Designing a minibinder for L-threonylcarbamoyladenylate synthase

The target is a bacterial L-threonylcarbamoyladenylate synthase: MRRDSLRRHAPAARHRRTGARRVSAPSDPLIRAARWVKGGGLLAYPTETVWGLAADSRSAEAMLRLQRWKGRGADAPVSVLVDNVEAAEAQGAAFSGPARLLADAFWPGPLTLIVPTEHRFAPGVARADGAVGLRCSSHPLAGALARRLDREGGGPPTATSLNRSGEPPAAHRDAARVCCGVGPGTPVSGCSSDAPRLLDVDGAECGGEEPTTVIDATEKPPRVLRWGAIDSNALGPLLGEWSGS

The starting minibinder is: MRLPRDDAIVLLAMLASGEITEEEAERYYAAGATEERVGDDPRLRSIFERMKAARRSPRVRRLLR

Backbone model:
Amino acid sequence: MRRDSLRRHAPAARHRRTGARRVSAPSDPLIRAARWVKGGGLLAYPTETVWGLAADSRSAEAMLRLQRWKGRGADAPVSVLVDNVEAAEAQGAAFSGPARLLADAFWPGPLTLIVPTEHRFAPGVARADGAVGLRCSSHPLAGALARRLDREGGGPPTATSLNRSGEPPAAHRDAARVCCGVGPGTPVSGCSSDAPRLLDVDGAECGGEEPTTVIDATEKPPRVLRWGAIDSNALGPLLGEWSGS
Amino acid sequence: MRLPRDDAIVLLAMLASGEITEEEAERYYAAGATEERVGDDPRLRSIFERMKAARRSPRVRRLLR
Repeated sequence: MRRDSLRRHAPAARHRRTGARRVSAPSDPLIRAARWVKGGGLLAYPTETVWGLAADSRSAEAMLRLQRWKGRGADAPVSVLVDNVEAAEAQGAAFSGPARLLADAFWPGPLTLIVPTEHRFAPGVARADGAVGLRCSSHPLAGALARRLDREGGGPPTATSLNRSGEPPAAHRDAARVCCGVGPGTPVSGCSSDAPRLLDVDGAECGGEEPTTVIDATEKPPRVLRWGAIDSNALGPLLGEWSGS
Repeated sequence: MRLPRDDAIVLLAMLASGEITEEEAERYYAAGATEERVGDDPRLRSIFERMKAARRSPRVRRLLR
């Protein structure tokens, strides 16, 4: 059966955009999400591991909101999501030779690199020595969020897991919806600025359940702080030689 | 600038084993890390040839797919 180009492939009734403006077109949900974060809101977003929780890492107000939402004991530094090494450098991050090689080898992907920075982040992001954990997610929505937020003039979004302190990270969309106050039995509050909103594009989901591998690249040689989705069989012989040499 | 994944892994392995120095790795990285960009610089060509040899070693081959 033929599809005629005269016919139905073309969207017929809606292309009257010929007009001066498109007053009925909905906003892109990614753009709305980035603007929500830029304005200081919290956002749940999918990654190739577990669901992440984004705050604008240059906003003290957003970072305080993040800490309040997570609850008691949420004073450990949090990592941030960057699109690539160049984007991280634009935020004041400094990459040693080994850090750049690690990024070239494993980014985008489930690797968090801790590197020195110029302290361009709000309190709660950098650790006491000024270093910041950086992640370059391979999940298309996480990457797009980081790029769009940068375009909107926001700081890199945080890359902490979506959970209240002491609870397991949200590994699935249903758990992420509960965290955002969406679904049966969840209280509906007018305090949208305090609760995370959900970045939901076509039912998108996380790709895995293992956390990132975390490498402290401020040390010489670099040191693994946590084995995760890039496991010790792949990296251990490499990094062990640095430590053993 | 960004190295291809396999080249980055080879350089990391060589740094970790001491087969190259950080200065040598940085020089190679700055040149853009391809055979064509190595040109006739003897220092870069030496690093390139050592990377070819290191790529064949069992240790590095296990890190590559």

Every structure and binding outcome here is a computer prediction, and none has been measured.

The first mutant carries I9M and Y29V, and its predicted affinity is level with the starting design, our initial reference. In binder helix 1, Met9 keeps isoleucine's contact with target Ala105 and also reaches Phe106. In helix 2, Val29 still touches target Arg100 and Leu101 but loses tyrosine's packing and hydrogen bond with Asp104. Contacts shift elsewhere too, so gains may offset losses. Neither swap is kept.

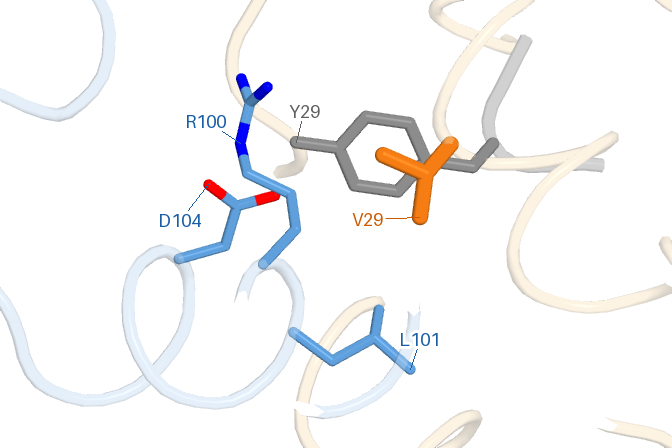
Y29V, with the old side chain in gray, the new one in orange, and target Arg100, Leu101 and Asp104 in blue. Only one of the repeated predictions is pictured each time, with dashes for its possible hydrogen bonds; the text counts only contacts that most of the models share.

For A30R with L63Y, the computed verdict is improved binding. Binder position 30, in helix 2, has no lasting contact before or after. In helix 4, Leu63 lies against target Ala234 and Leu238, whereas Tyr63 rests on Ala234 and hydrogen bonds to its backbone. Tyrosine looks the likelier contributor, but the swaps are not tested separately. Both enter the new reference.

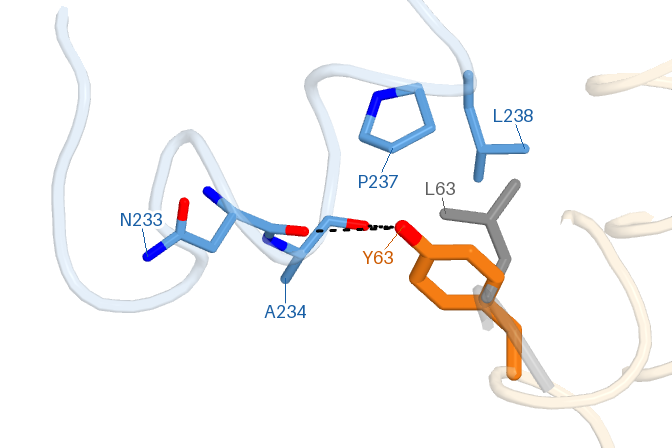
L63Y beside target Asn233, Ala234, Pro237 and Leu238.

Combining M1F and R5M hurts predicted binding. In the binder's opening loop, Met1 only grazes target Arg100, while Phe1 hydrogen bonds to it through its own backbone. In helix 1, Met5 sits against target Ala105 just as arginine does. These contacts don't explain the loss, and both swaps are dropped.

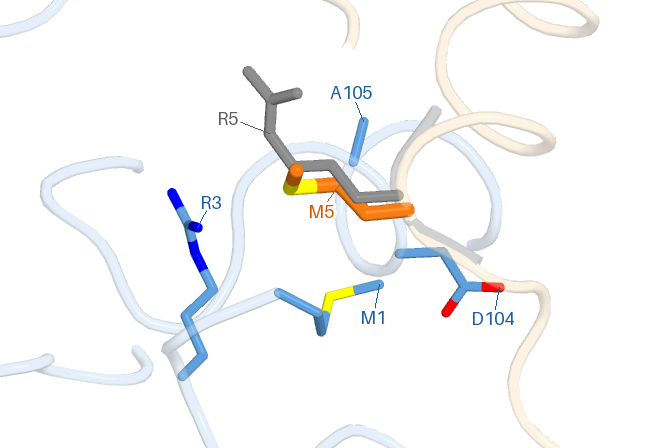
R5M with the target's Met1, Arg3, Asp104 and Ala105.

After E22D, the binder is expected to match the reference in affinity. Glu22, in binder helix 2, touches target Pro98 and forms a salt bridge with Lys220. Aspartate keeps the charge but is one carbon shorter and holds neither contact, which suggests that they contribute little. The reference keeps Glu22.

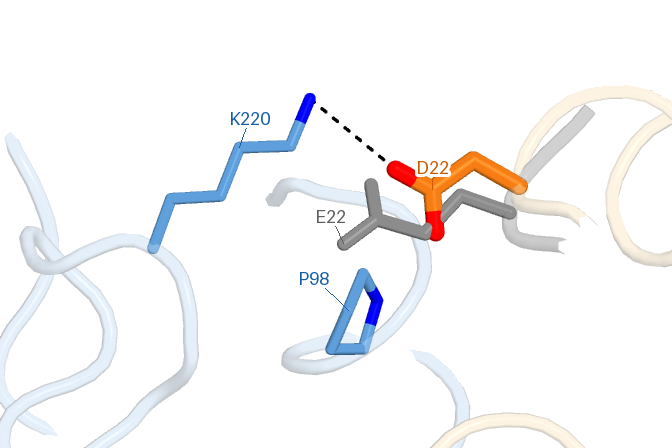
E22D with target Pro98 and Lys220.

The verdict on L3F with R59K is steady predicted binding. In the binder's opening loop, Leu3 makes a backbone hydrogen bond to target Asp104, which Phe3 trades for packing against Leu101 and Asp104, perhaps an even exchange. In helix 4, either basic side chain at position 59 only brushes target Pro237 and Leu238. The reference stands.

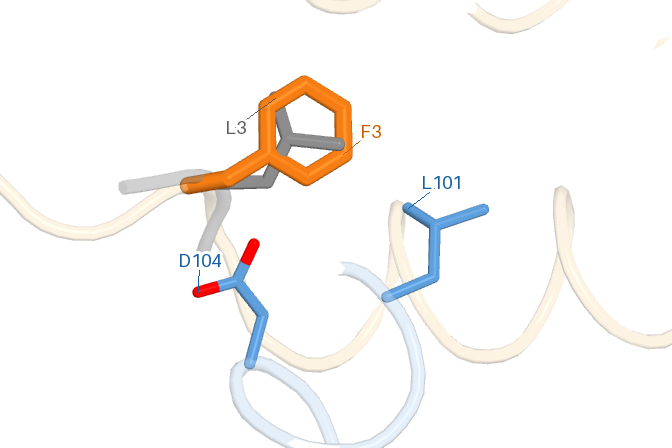
L3F beside target Leu101 and Asp104.

The A16S swap is neutral for modelled binding. Ala16, in binder helix 1, leans on target Trp242. Serine preserves that contact, touches Leu239 and hydrogen bonds to the backbone of Leu238. The new bond may only repay the cost of taking a hydroxyl out of water. Alanine stays.

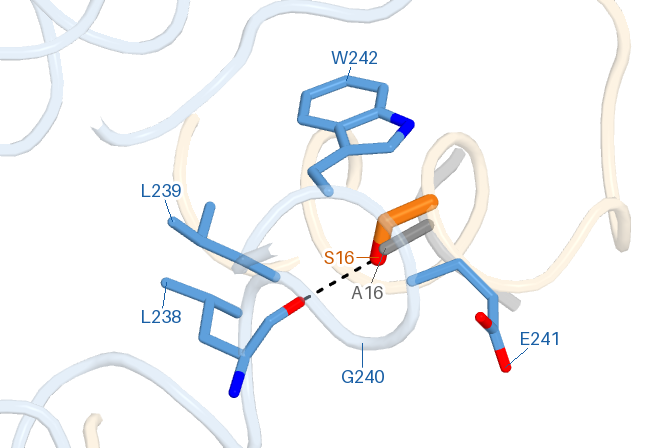
A16S with target Leu238, Leu239, Gly240, Glu241 and Trp242.

With L11Y and R59E, the binder shows a large loss in predicted affinity. Tyr11, in binder helix 1, meets target Leu101 as leucine does, while Glu59 loses arginine's faint contact with target Pro237 and Leu238. Binder Leu3 gains packing on target Asp104. Such modest changes don't account for the drop, though the bulkier ring or the reversed charge could be responsible. Both swaps are discarded.

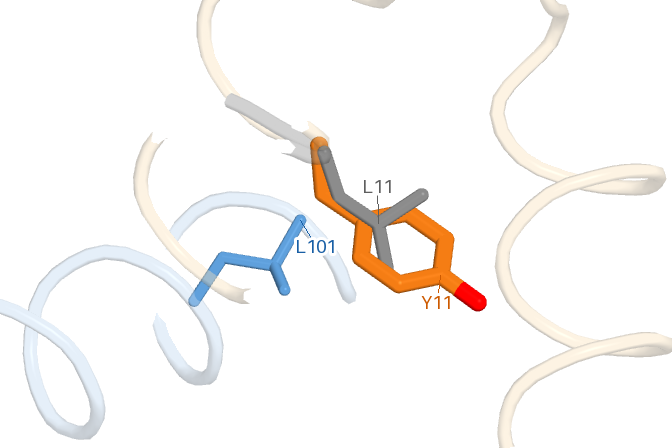
L11Y next to target Leu101.

For L11M, the computed verdict is unchanged binding. Binder Met11 takes over leucine's contact with target Leu101, plausibly because both side chains are nonpolar and similar in size. The reference retains leucine.

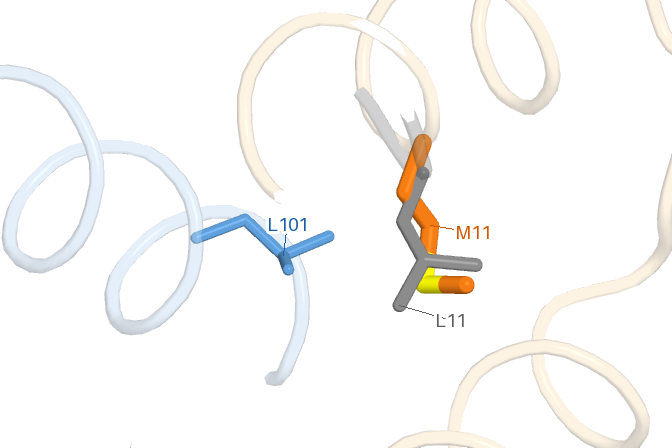
L11M next to target Leu101.

Together, L15M and A16V weaken predicted binding. In binder helix 1, position 15 moves from target Trp242 to Pro98, while Val16 adds target Leu238 and Glu241 to alanine's contact with Trp242. Binder Tyr63 also stops packing against target Ala234. The branched valine may crowd the interface, or Leu15 may be missed at the tryptophan. Neither swap carries forward.

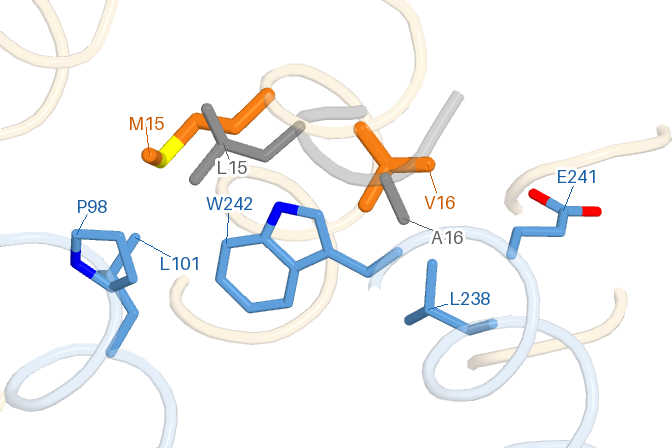
A16V and L15M with target Pro98, Leu101, Leu238, Glu241 and Trp242.

After A8E and A16G, expected affinity falls far below the reference. In binder helix 1, Ala8 nestles against target Leu101, Asp104 and Ala105, and Ala16 against Trp242. The mutant cannot be placed reliably, so its contacts are unknown. Glutamate could force bulk and negative charge against Asp104, while glycine removes a methyl group and could loosen the helix. Both alanines stay.

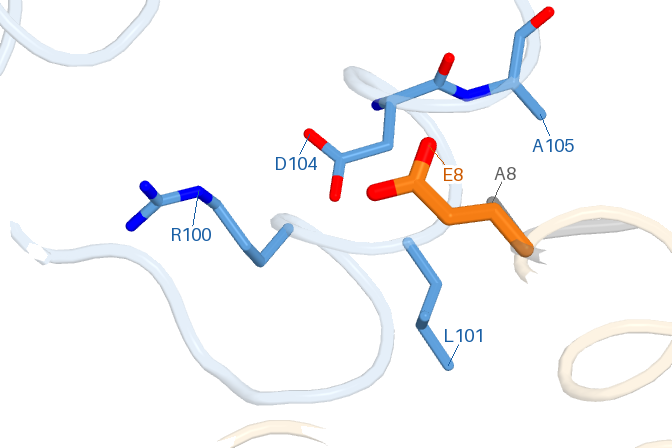
A8E, overlaid on the reference's pose, with target Arg100, Leu101, Asp104 and Ala105.

Pairing L11M with R62K gives a verdict of steady binding in the prediction. Binder Met11 again rests on target Leu101, and binder Leu3 picks up packing with target Asp104. In helix 4, Lys62 gives up arginine's contact with target Pro237, apparently at little cost. The reference is unchanged.

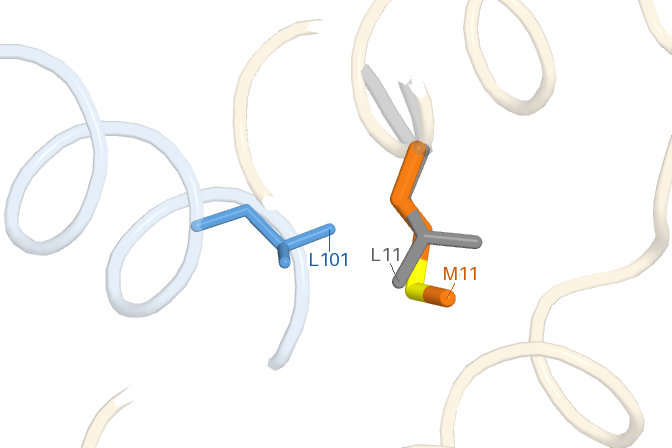
L11M in the double mutant, beside target Leu101.

The L12S swap severely hurts predicted binding. Leu12, in binder helix 1, fits against target Leu101, Leu102 and Trp242, bridging two stretches of the target chain. With serine there, no dependable bound arrangement emerges. A small polar side chain probably cannot fill this greasy patch, and here the loss traces to a single swap. Leu12 stays.

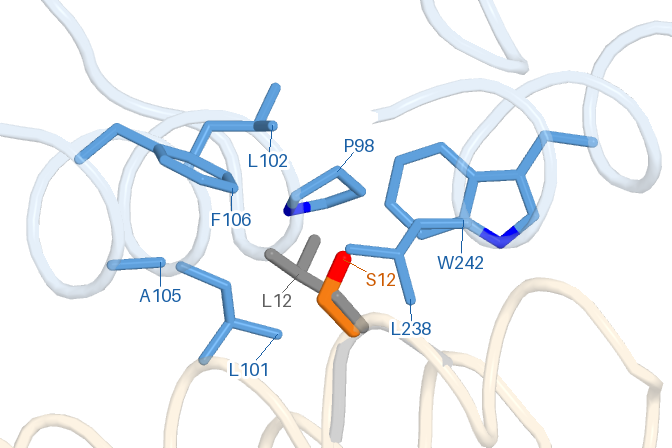
L12S, overlaid on the reference's pose, with target Pro98, Leu101, Leu102, Ala105, Phe106, Leu238 and Trp242.

After Y63F, the binder is predicted to gain affinity over the reference. Removing the hydroxyl at binder position 63 costs the hydrogen bond to target Ala234, but the ring now touches Phe106, Leu235 and Leu238 as well as Ala234. Binder Arg59 and Arg62 also gain packing against target Pro237 and Ala234, respectively. A wholly nonpolar ring seems to settle more fully into this hydrophobic site. This mutant becomes the reference.

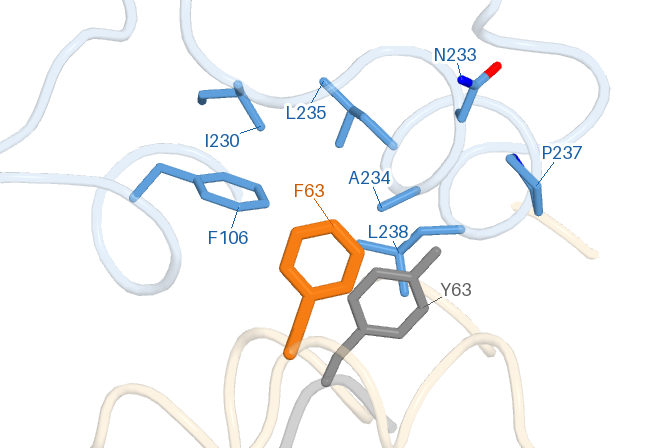
Y63F among target Phe106, Ile230, Asn233, Ala234, Leu235, Pro237 and Leu238.

For L11Q with F63S, the modelled verdict is much worse binding. Binder Gln11 still meets target Leu101, but brings a polar amide to it. Binder Ser63 hydrogen bonds to the backbone of target Ala234 and touches Leu238, losing the ring's other packing. Binder Ile9 also parts from target Ala105. Lost hydrophobic contact is a likely cause, though neither swap can be singled out. Both are dropped.

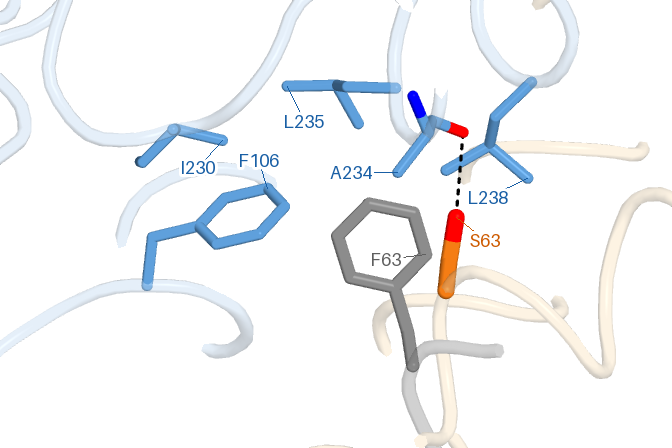
F63S among target Phe106, Ile230, Ala234, Leu235 and Leu238.

The A16S swap, now alongside Phe63, is neutral for predicted binding. Binder Ser16 keeps alanine's contacts with target Leu239 and Trp242 and again bonds to the Leu238 backbone, while binder Arg59 gains a hydrogen bond to the backbone of target Pro237. As before, such bonds may merely replace those made with water. The swap is not kept.

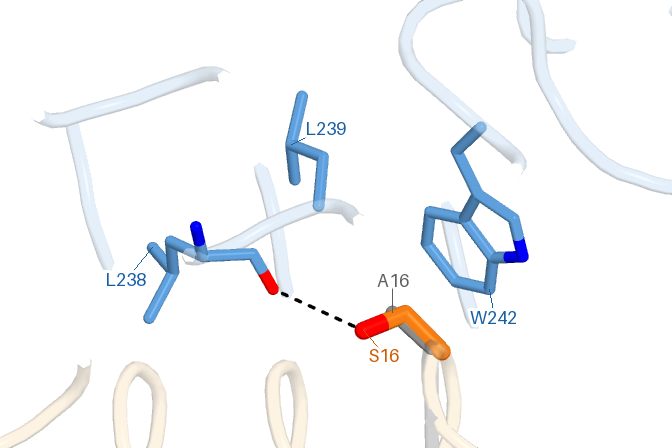
A16S with target Leu238, Leu239 and Trp242.

The best design overall carries A30R and L63F relative to the start, and is predicted to bind better than it: MRLPRDDAIVLLAMLASGEITEEEAERYYRAGATEERVGDDPRLRSIFERMKAARRSPRVRRFLR

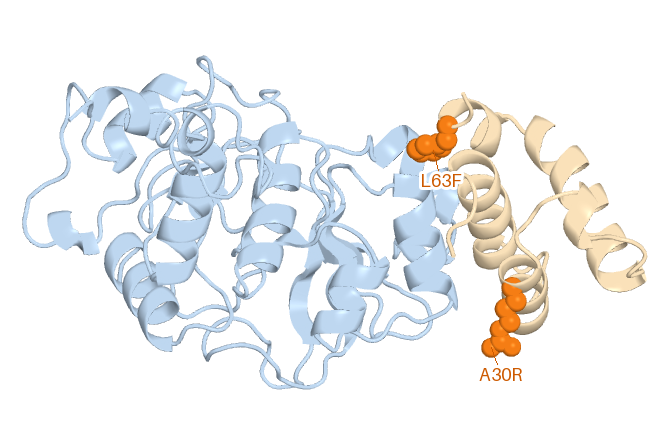
The final complex, with the target in pale blue, the binder in pale orange, and side chains that differ from the start as orange spheres.

The predictions favor a binder that covers the target's nonpolar surface around Leu101, Leu102, Phe106, Leu238 and Trp242. The clearest preferences are for a substantial hydrophobic side chain at binder position 12, where leucine far outperforms serine, and a nonpolar ring at 63, where phenylalanine beats tyrosine. Position 11 accepts leucine or methionine, and position 16 alanine or serine. Keeping Ala8 small and Leu15 in place also looks sensible, though that evidence comes from paired swaps. Binder Arg2, Leu3 and Tyr29 supply hydrogen bonds to target Asp104, but their individual worth is untested.

Above all, the predictions argue against shrinking Leu12 to a polar residue. Paired swaps also cast suspicion on glutamate at binder positions 8 and 59, tyrosine or glutamine at 11, glycine or valine at 16, serine at 63, and Phe1 with Met5. Extra hydrogen bonds to the target's backbone bring no dependable gain in predicted affinity, so well-fitted hydrophobic packing looks the better investment.